Fitting a nanobody to a Burkholderia DUF2878 protein

How does a binder grip a surface that is both greasy and highly charged? The target here, a DUF2878 domain-containing protein from Burkholderia, presents helices in which methionine, alanine and isoleucine lie close to arginine and glutamate. A binder has to cover the nonpolar patches while leaving the charged groups either wet or suitably paired.

The target sequence, which may be one domain of the protein: MREPAKTTAVMSGACRPMIRSAAAETAAYLALSQAGWFVCVLSAAHGRGWIGTLCAGLLAGAHLLRARAHAREAALMAIVTALGWSWDAVPVATGWLRYPNGVLLEGAAPYWIAGLWVLFSTQLNVSLRWLRERWLTAALLGAVAGPLSFRAGATLGAVQIASPAAWVLLGCGWGILLPSAVWLARRLDGTRHEP

The starting nanobody, 124 residues long: EVQLVESGGRLVRTGGSLRLSCAASGFTSDTYVYGWFRQAPGKEREVVAAITTTGGRTWHADFVKGRFTISRDNAKNTVYLQMNSLKPEDTAVYYCAAIRVGIGYNEDDEEFYWGQGTQVTVSS

Structure prediction before any mutation:
Amino acid sequence: MREPAKTTAVMSGACRPMIRSAAAETAAYLALSQAGWFVCVLSAAHGRGWIGTLCAGLLAGAHLLRARAHAREAALMAIVTALGWSWDAVPVATGWLRYPNGVLLEGAAPYWIAGLWVLFSTQLNVSLRWLRERWLTAALLGAVAGPLSFRAGATLGAVQIASPAAWVLLGCGWGILLPSAVWLARRLDGTRHEP
Amino acid sequence: EVQLVESGGRLVRTGGSLRLSCAASGFTSDTYVYGWFRQAPGKEREVVAAITTTGGRTWHADFVKGRFTISRDNAKNTVYLQMNSLKPEDTAVYYCAAIRVGIGYNEDDEEFYWGQGTQVTVSS
Repeated sequence: MREPAKTTAVMSGACRPMIRSAAAETAAYLALSQAGWFVCVLSAAHGRGWIGTLCAGLLAGAHLLRARAHAREAALMAIVTALGWSWDAVPVATGWLRYPNGVLLEGAAPYWIAGLWVLFSTQLNVSLRWLRERWLTAALLGAVAGPLSFRAGATLGAVQIASPAAWVLLGCGWGILLPSAVWLARRLDGTRHEP
Repeated sequence: EVQLVESGGRLVRTGGSLRLSCAASGFTSDTYVYGWFRQAPGKEREVVAAITTTGGRTWHADFVKGRFTISRDNAKNTVYLQMNSLKPEDTAVYYCAAIRVGIGYNEDDEEFYWGQGTQVTVSS
């Protein structure tokens, strides 16, 4: 049974800070992930992708230290990173994307892309948790946000779009990857906390 | 679809103890704050205690501090209110409530879910 929102107005001031703190955790994860994305992308554009990768690693370490079940969360992050980084080799192999910096193995995505996947994986059970029951929303969000992220990265000089076909590949790929990652995250959630 | 079902309310003597249960079903995997509220006849509904599903944080109103304890069983998705040292002034209908505090949370447009309530009566 659903009732009007006015009922929360009777909550004591001491209770309100607890509610705000719980809500702010999600916002903080989003803010730090965006900051980490910029650090990775800008550092990579200037040939210093190790800075962003280190930042992603530090944020990932902090996330794992906060996790209730470290092994489950670490497994999720490792699997998502391995699959995502391997998938990012496909646009390189087609010649539709080129990376000016950070490529250590011909035909593979740069190492700092793995850093971005690590950073992304920290969000699955926190800021992206709401997508678990919304697989179509996850697919559409991935199909739009994926290409937009790469367009922003290209504008900043971290990646070069060599063919318009890259946009379709990125859209379709992320349209499948995001709901798949969310599905996996639901099964490997190490962030649950008992009261 | 989304349901909160309270149970455990009954008549108890002053000084007695009682545990209320709130079974939650149909809820999404988002982050929620669960709470117990009470409403005595002729009075406004007031918050008694609250608990988050993440971080393990709890809050108790001053008028019940030391006497009532909120807890949650994650496996059963059930929220409990352990009430000790009951007084006649604790007589009320106790409601379980939940609010989503995940992505898109807006303090001005909070989405509350309420149970139907369980009567607690404390006799002299």

Residues are numbered sequentially along each chain, not by an antibody scheme. Plausible as they may seem, all structures and binding effects here are computed predictions, not measurements.

In the starting model, the nanobody's CDR1 loop meets the target around Arg129 to Glu133, CDR2 covers target Met18, and CDR3 runs along the target from Arg16 to Leu30. Each candidate is made from the best design so far, the current lead, and compared with it.

1. The substitution p.Ser29Asn changes a CDR1 serine that hydrogen-bonds to target Arg129 and Glu133 and rests against Arg132. Is this candidate better, worse or tied? Worse, by prediction, so the starting design remains the current lead. The variant cannot be placed reliably on the target, which leaves no contacts to explain the loss.

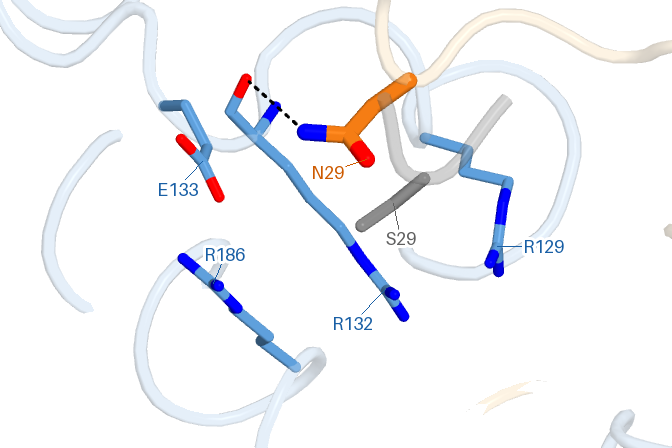
The site of p.Ser29Asn, with the old side chain in gray, the new one in orange, and target Arg129, Arg132, Glu133 and Arg186 in blue. Here and below, any dashes link polar atoms that lie close in one sampled model; the text counts only contacts that most of the models share.

2. In CDR2, Thr52 lies against target Met18. Does p.Thr52Val improve affinity? Yes, predicted affinity improves, and this becomes the current lead. Valine keeps the Met18 contact and adds target Ala22, while binder Gly55 gains a backbone hydrogen bond with target Thr191. Exchanging a hydroxyl for a methyl preserves the shape and probably suits these nonpolar neighbors better.

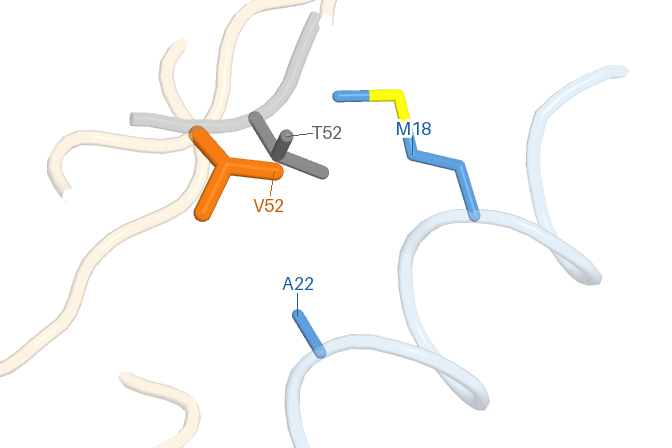
The p.Thr52Val substitution beside target Met18 and Ala22.

3. With p.Ser29Tyr, an aromatic ring replaces the CDR1 serine beside target Arg129, Arg132 and Glu133. Is binding up, down or flat? Sharply down in the prediction, and the serine stays. Tyrosine keeps hydrogen bonds to target Arg129 and Glu133 and even adds a backbone bond with Trp130. The contacts do not explain the drop, though the ring may be costly to accommodate.

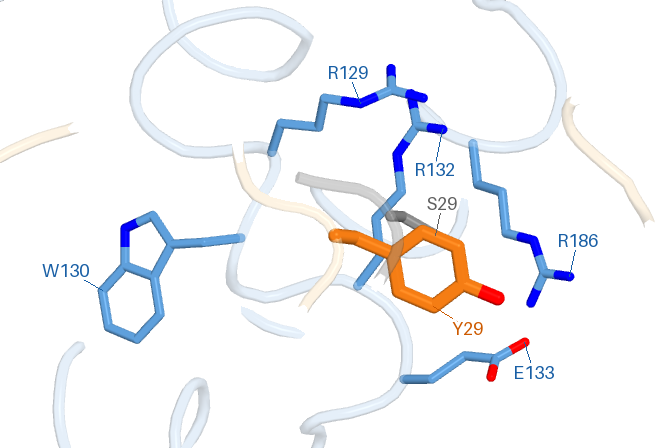
The p.Ser29Tyr substitution among target Arg129, Trp130, Arg132, Glu133 and Arg186.

4. Thr53 in CDR2 only grazes target His193. Can you make p.Thr53Gln without losing binding? No, binding is expected to fall steeply, so the candidate is dropped. Glutamine reaches target Arg192, but binder Glu107 and Trp114 lose their packing against target Arg20 and Met11, respectively. The longer side chain may gain its local contact at the expense of the wider fit.

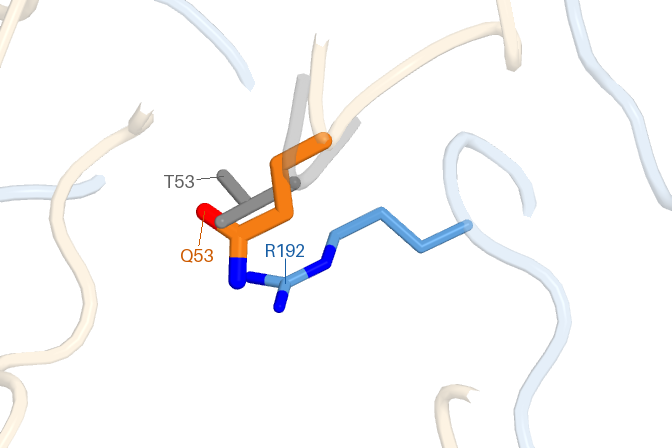
The p.Thr53Gln substitution next to target Arg192.

5. The pair p.Asp30Gln + p.Gly102Glu alters a CDR1 aspartate that leans on target Trp130 and a CDR3 glycine that brushes target Thr26. Better, worse or a tie? Far worse, as computed, and neither substitution is kept. No trustworthy bound arrangement emerges, so the cause is unclear and could lie with either change or both.

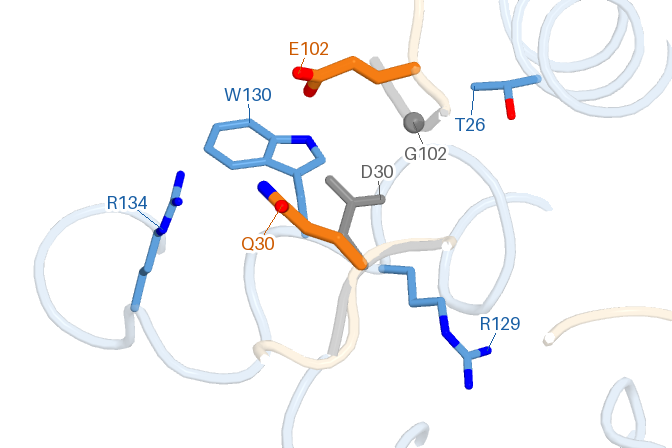
The p.Asp30Gln + p.Gly102Glu pair with target Thr26, Arg129, Trp130 and Arg134.

6. Thr31 in CDR1 makes only glancing contact with target Arg129. Would p.Thr31Phe raise affinity? No, predicted affinity drops a long way, and the current lead stands. The ring might be too large for this spot, but the modelled complex is too uncertain to show it.

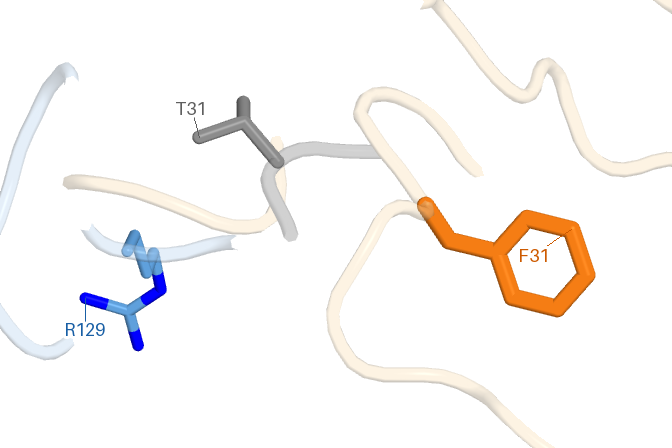
The p.Thr31Phe variant laid onto the earlier design's pose, near target Arg129.

7. The CDR2 substitution p.Thr54Val replaces a threonine that sits against target Arg129. Does binding go up, go down or stay flat? Up, in the prediction, making this the current lead. Valine holds on to Arg129 and adds target Thr191, although binder Arg45 loses its salt bridge to target Glu3. Arginine and threonine both offer nonpolar carbon surface, which a compact hydrophobic side chain plausibly covers well.

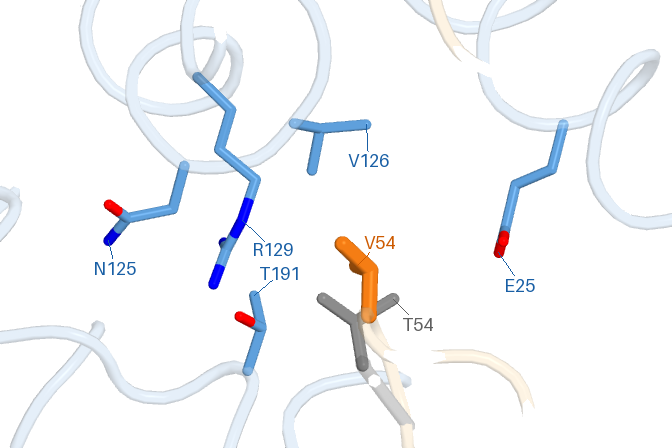
The p.Thr54Val substitution with target Glu25, Asn125, Val126, Arg129 and Thr191.

8. In CDR2, Ile51 scarcely reaches target Met18, while Val52 nestles against target Met18 and Ala22. Is it safe to make p.Ile51Ala + p.Val52Ile? No, binding is predicted to be much weaker, and both are discarded. The model gives no dependable placement. Trimming binder position 51 could undermine the loop, or enlarging 52 could crowd the helix, but this pair cannot separate the two.

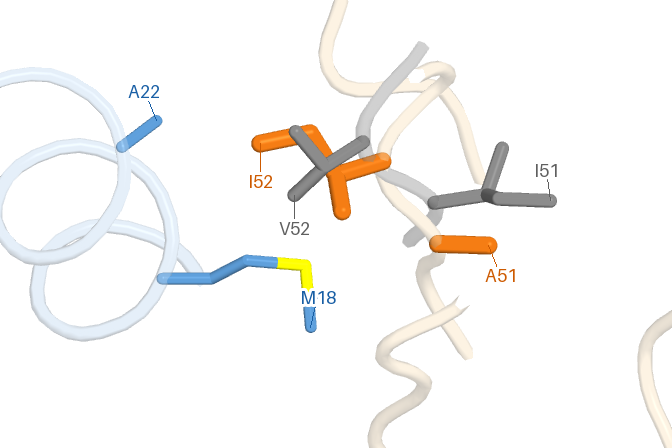
The p.Ile51Ala + p.Val52Ile pair beside target Met18 and Ala22.

9. Gly55 in CDR2 makes backbone hydrogen bonds with target Arg68 and Thr191, and Ile103 in CDR3 touches target Thr26 and Leu30. How does p.Gly55Phe + p.Ile103Phe rate: better, worse or tied? Better, by prediction, and both enter the current lead. Phe55 keeps the backbone bonds and settles among target Glu25, Tyr29, His63, Arg66, Ala67, Val126 and Thr191. Phe103 retains target Leu30 and trades Thr26 for Trp130. Filling the space beside the former glycine is an appealing explanation, but neither substitution is tested alone, so the credit belongs to the pair.

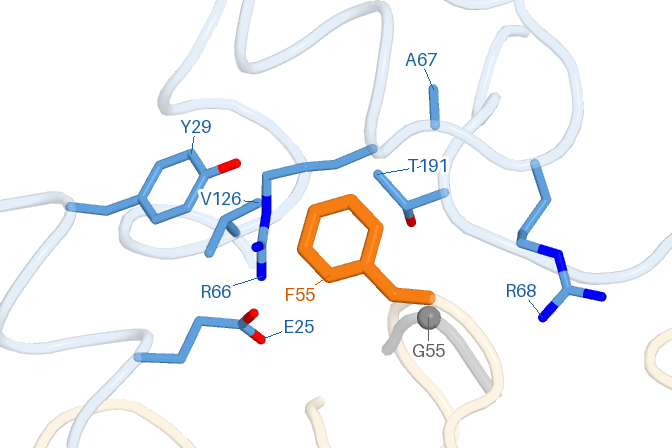
The p.Gly55Phe substitution among target Glu25, Tyr29, Arg66, Ala67, Arg68, Val126 and Thr191.

10. Glu110 in CDR3 forms a salt bridge with target Arg16. Does affinity benefit from p.Glu110Thr? No, computed affinity falls heavily, so glutamate stays. Threonine merely skims target Lys6, Ser12 and Ile19. The nanobody shifts, and its Asp30 and Val52 lose contact with target Trp130 and Ala22, respectively. The charge pair probably helps position the whole binder.

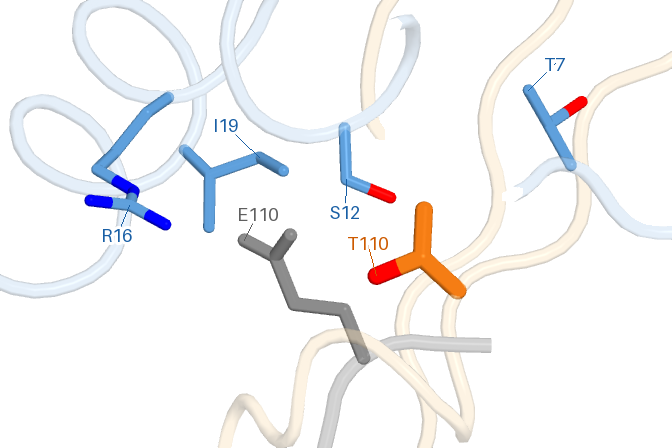
The p.Glu110Thr substitution with target Thr7, Ser12, Arg16 and Ile19.

11. The candidate p.Thr58Leu + p.Glu110Gln changes a CDR2 threonine at the fringe of target Met18, along with the glutamate paired with target Arg16. Up, down or flat? Predicted binding is far down, and neither change survives. Leu58 remains marginal, while Gln110 loses the salt bridge and only brushes target Thr8 and Ser12. The binder moves, breaking the hydrogen bonds from its Ser29 to target Arg129 and Glu133. Glutamine is close to glutamate in shape, so the missing charge is a likely culprit, though the leucine may contribute.

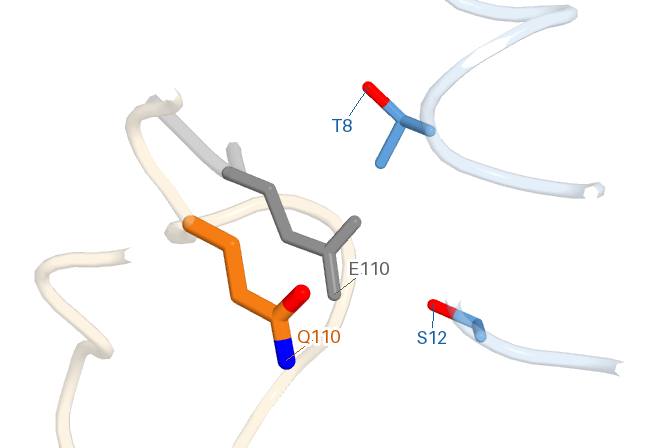
The p.Glu110Gln substitution near target Thr8 and Ser12, with the old binder laid onto the new pose.

12. In CDR3, Glu107 lies along target Arg16 and forms salt bridges with it and Arg20, while Phe112 covers target Met11. Can you order p.Glu107Asp + p.Phe112Leu without worrying about binding? No, binding is expected to drop, and the current lead is unchanged. Asp107 keeps the salt bridges but loses the packing against Arg16, and Leu112 still meets Met11. The smaller side chains may fit less snugly, though their separate effects are unknown.

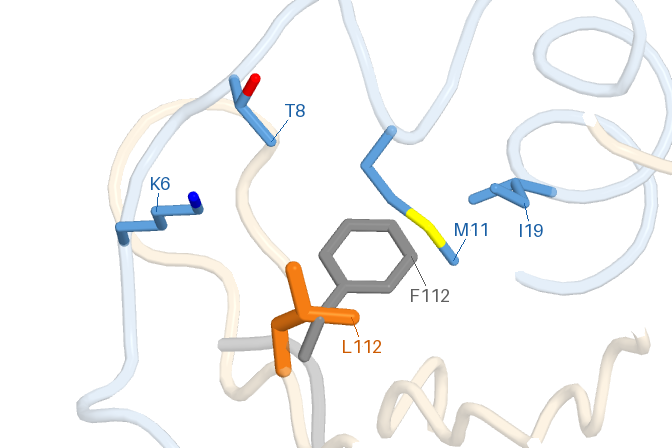
The p.Phe112Leu substitution with target Lys6, Thr8, Met11 and Ile19.

13. In the current lead, CDR1's Ser29 hydrogen-bonds with target Arg129, Arg132 and Glu133. Is p.Ser29Glu better, worse or a tie? Roughly a tie in predicted binding, so serine is retained. Glutamate forms salt bridges with target Arg132 and Arg186, but gives up the serine's hydrogen bonds to Arg132 and Glu133 and sits near Glu133's negative charge. The gains and costs appear to cancel.

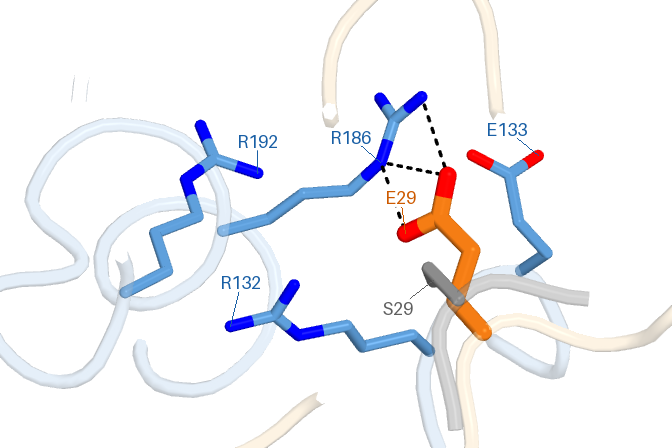
The p.Ser29Glu substitution among target Arg132, Glu133, Arg186 and Arg192.

14. Val54 in CDR2 touches target Arg129 and Thr191. Does p.Val54Tyr strengthen binding? No, modelled affinity is far lower, and valine remains. Tyrosine keeps Arg129 but loses Thr191, and binder Gly56 loses a backbone hydrogen bond to target Arg68. With valine ahead of both threonine and tyrosine, this position seems to prefer something small and nonpolar.

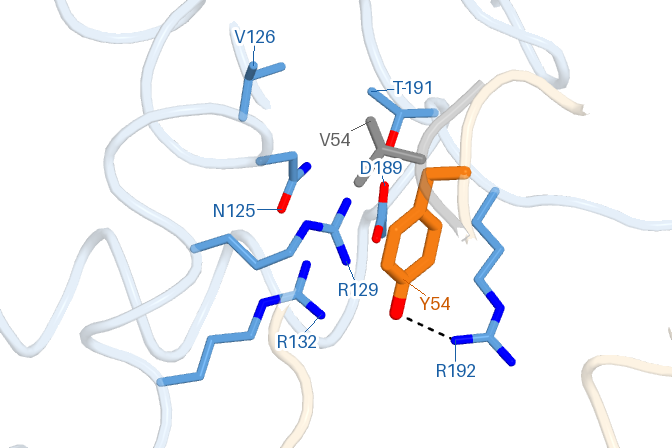
The p.Val54Tyr substitution with target Asn125, Val126, Arg129, Arg132, Asp189, Thr191 and Arg192.

15. With p.Glu110Leu, a hydrophobic side chain replaces CDR3's salt-bridge partner for target Arg16. Does binding rise, fall or hold? It falls sharply in the prediction, and the candidate is set aside. Leucine contacts target Ile19 and makes a backbone hydrogen bond with Ala5, but the salt bridge is gone, and CDR1 loses contacts with target Trp130 and Glu133. New nonpolar contact apparently cannot replace the charge pair.

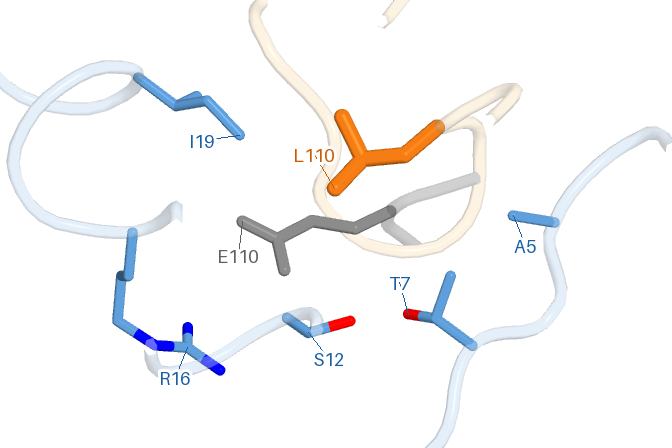
The p.Glu110Leu substitution with target Ala5, Thr7, Ser12, Arg16 and Ile19.

16. The pair p.Ser29Gln + p.Phe55His changes the CDR1 serine bonded to target Arg129, Arg132 and Glu133, and the CDR2 ring surrounded by target Tyr29, Val126 and their neighbors. Can both go in without a loss? No, predicted binding is much worse, and neither is adopted. Histidine's smaller, more polar ring may suit the pocket poorly, but without a reliable structure or separate tests the cause stays open.

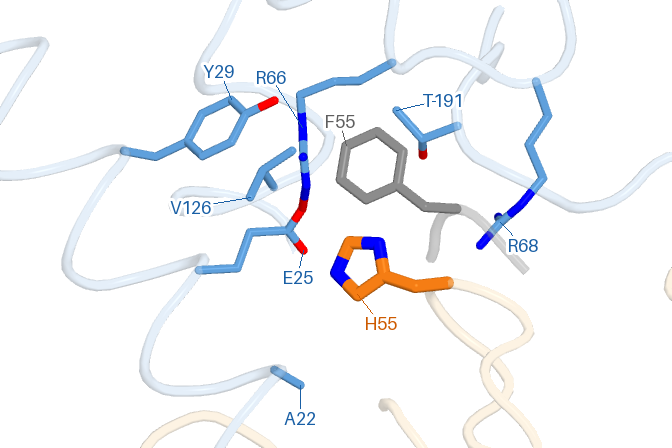
The p.Phe55His substitution among target Ala22, Glu25, Tyr29, Arg66, Arg68, Val126 and Thr191.

The best design overall is candidate 9, which carries p.Thr52Val + p.Thr54Val + p.Gly55Phe + p.Ile103Phe. It is predicted to bind far better than the starting nanobody, and its interface is modelled with confidence.

Its sequence: EVQLVESGGRLVRTGGSLRLSCAASGFTSDTYVYGWFRQAPGKEREVVAAIVTVFGRTWHADFVKGRFTISRDNAKNTVYLQMNSLKPEDTAVYYCAAIRVGFGYNEDDEEFYWGQGTQVTVSS

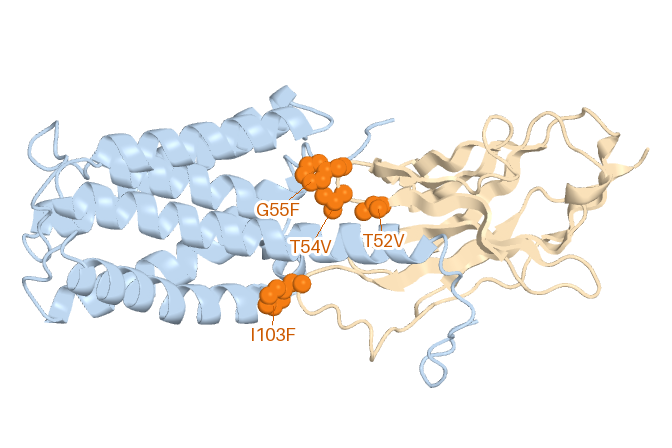
The whole final complex, with the target in pale blue, the binder in pale orange and the side chains that differ from the start as orange spheres.

So what does this target want? In CDR2, the predictions favor compact nonpolar side chains: valine at 52 against target Met18 and Ala22, and valine at 54 against target Arg129 and Thr191. They also favor phenylalanines at binder positions 55 and 103, taken together, the first in the pocket around target Tyr29 and Val126 and the second on target Leu30 and Trp130. Binder Trp59, Val101, Tyr105 and Phe112 cover more of the nonpolar surface, although none is varied alone.

Among the polar contacts, the predictions favor glutamate at binder position 110, facing target Arg16, since every candidate with a neutral residue there fares far worse. Binder Glu107 and Phe112 do better than their smaller replacements as a pair. At binder position 29, serine's hydrogen bonding serves well, and glutamate is the only alternative tried that matches it. The predictions argue against asparagine at 29, glutamine at 53, and aromatic rings at 29, 31 or 54, and they favor added bulk only where it keeps the surrounding hydrogen bonds and salt bridges in place.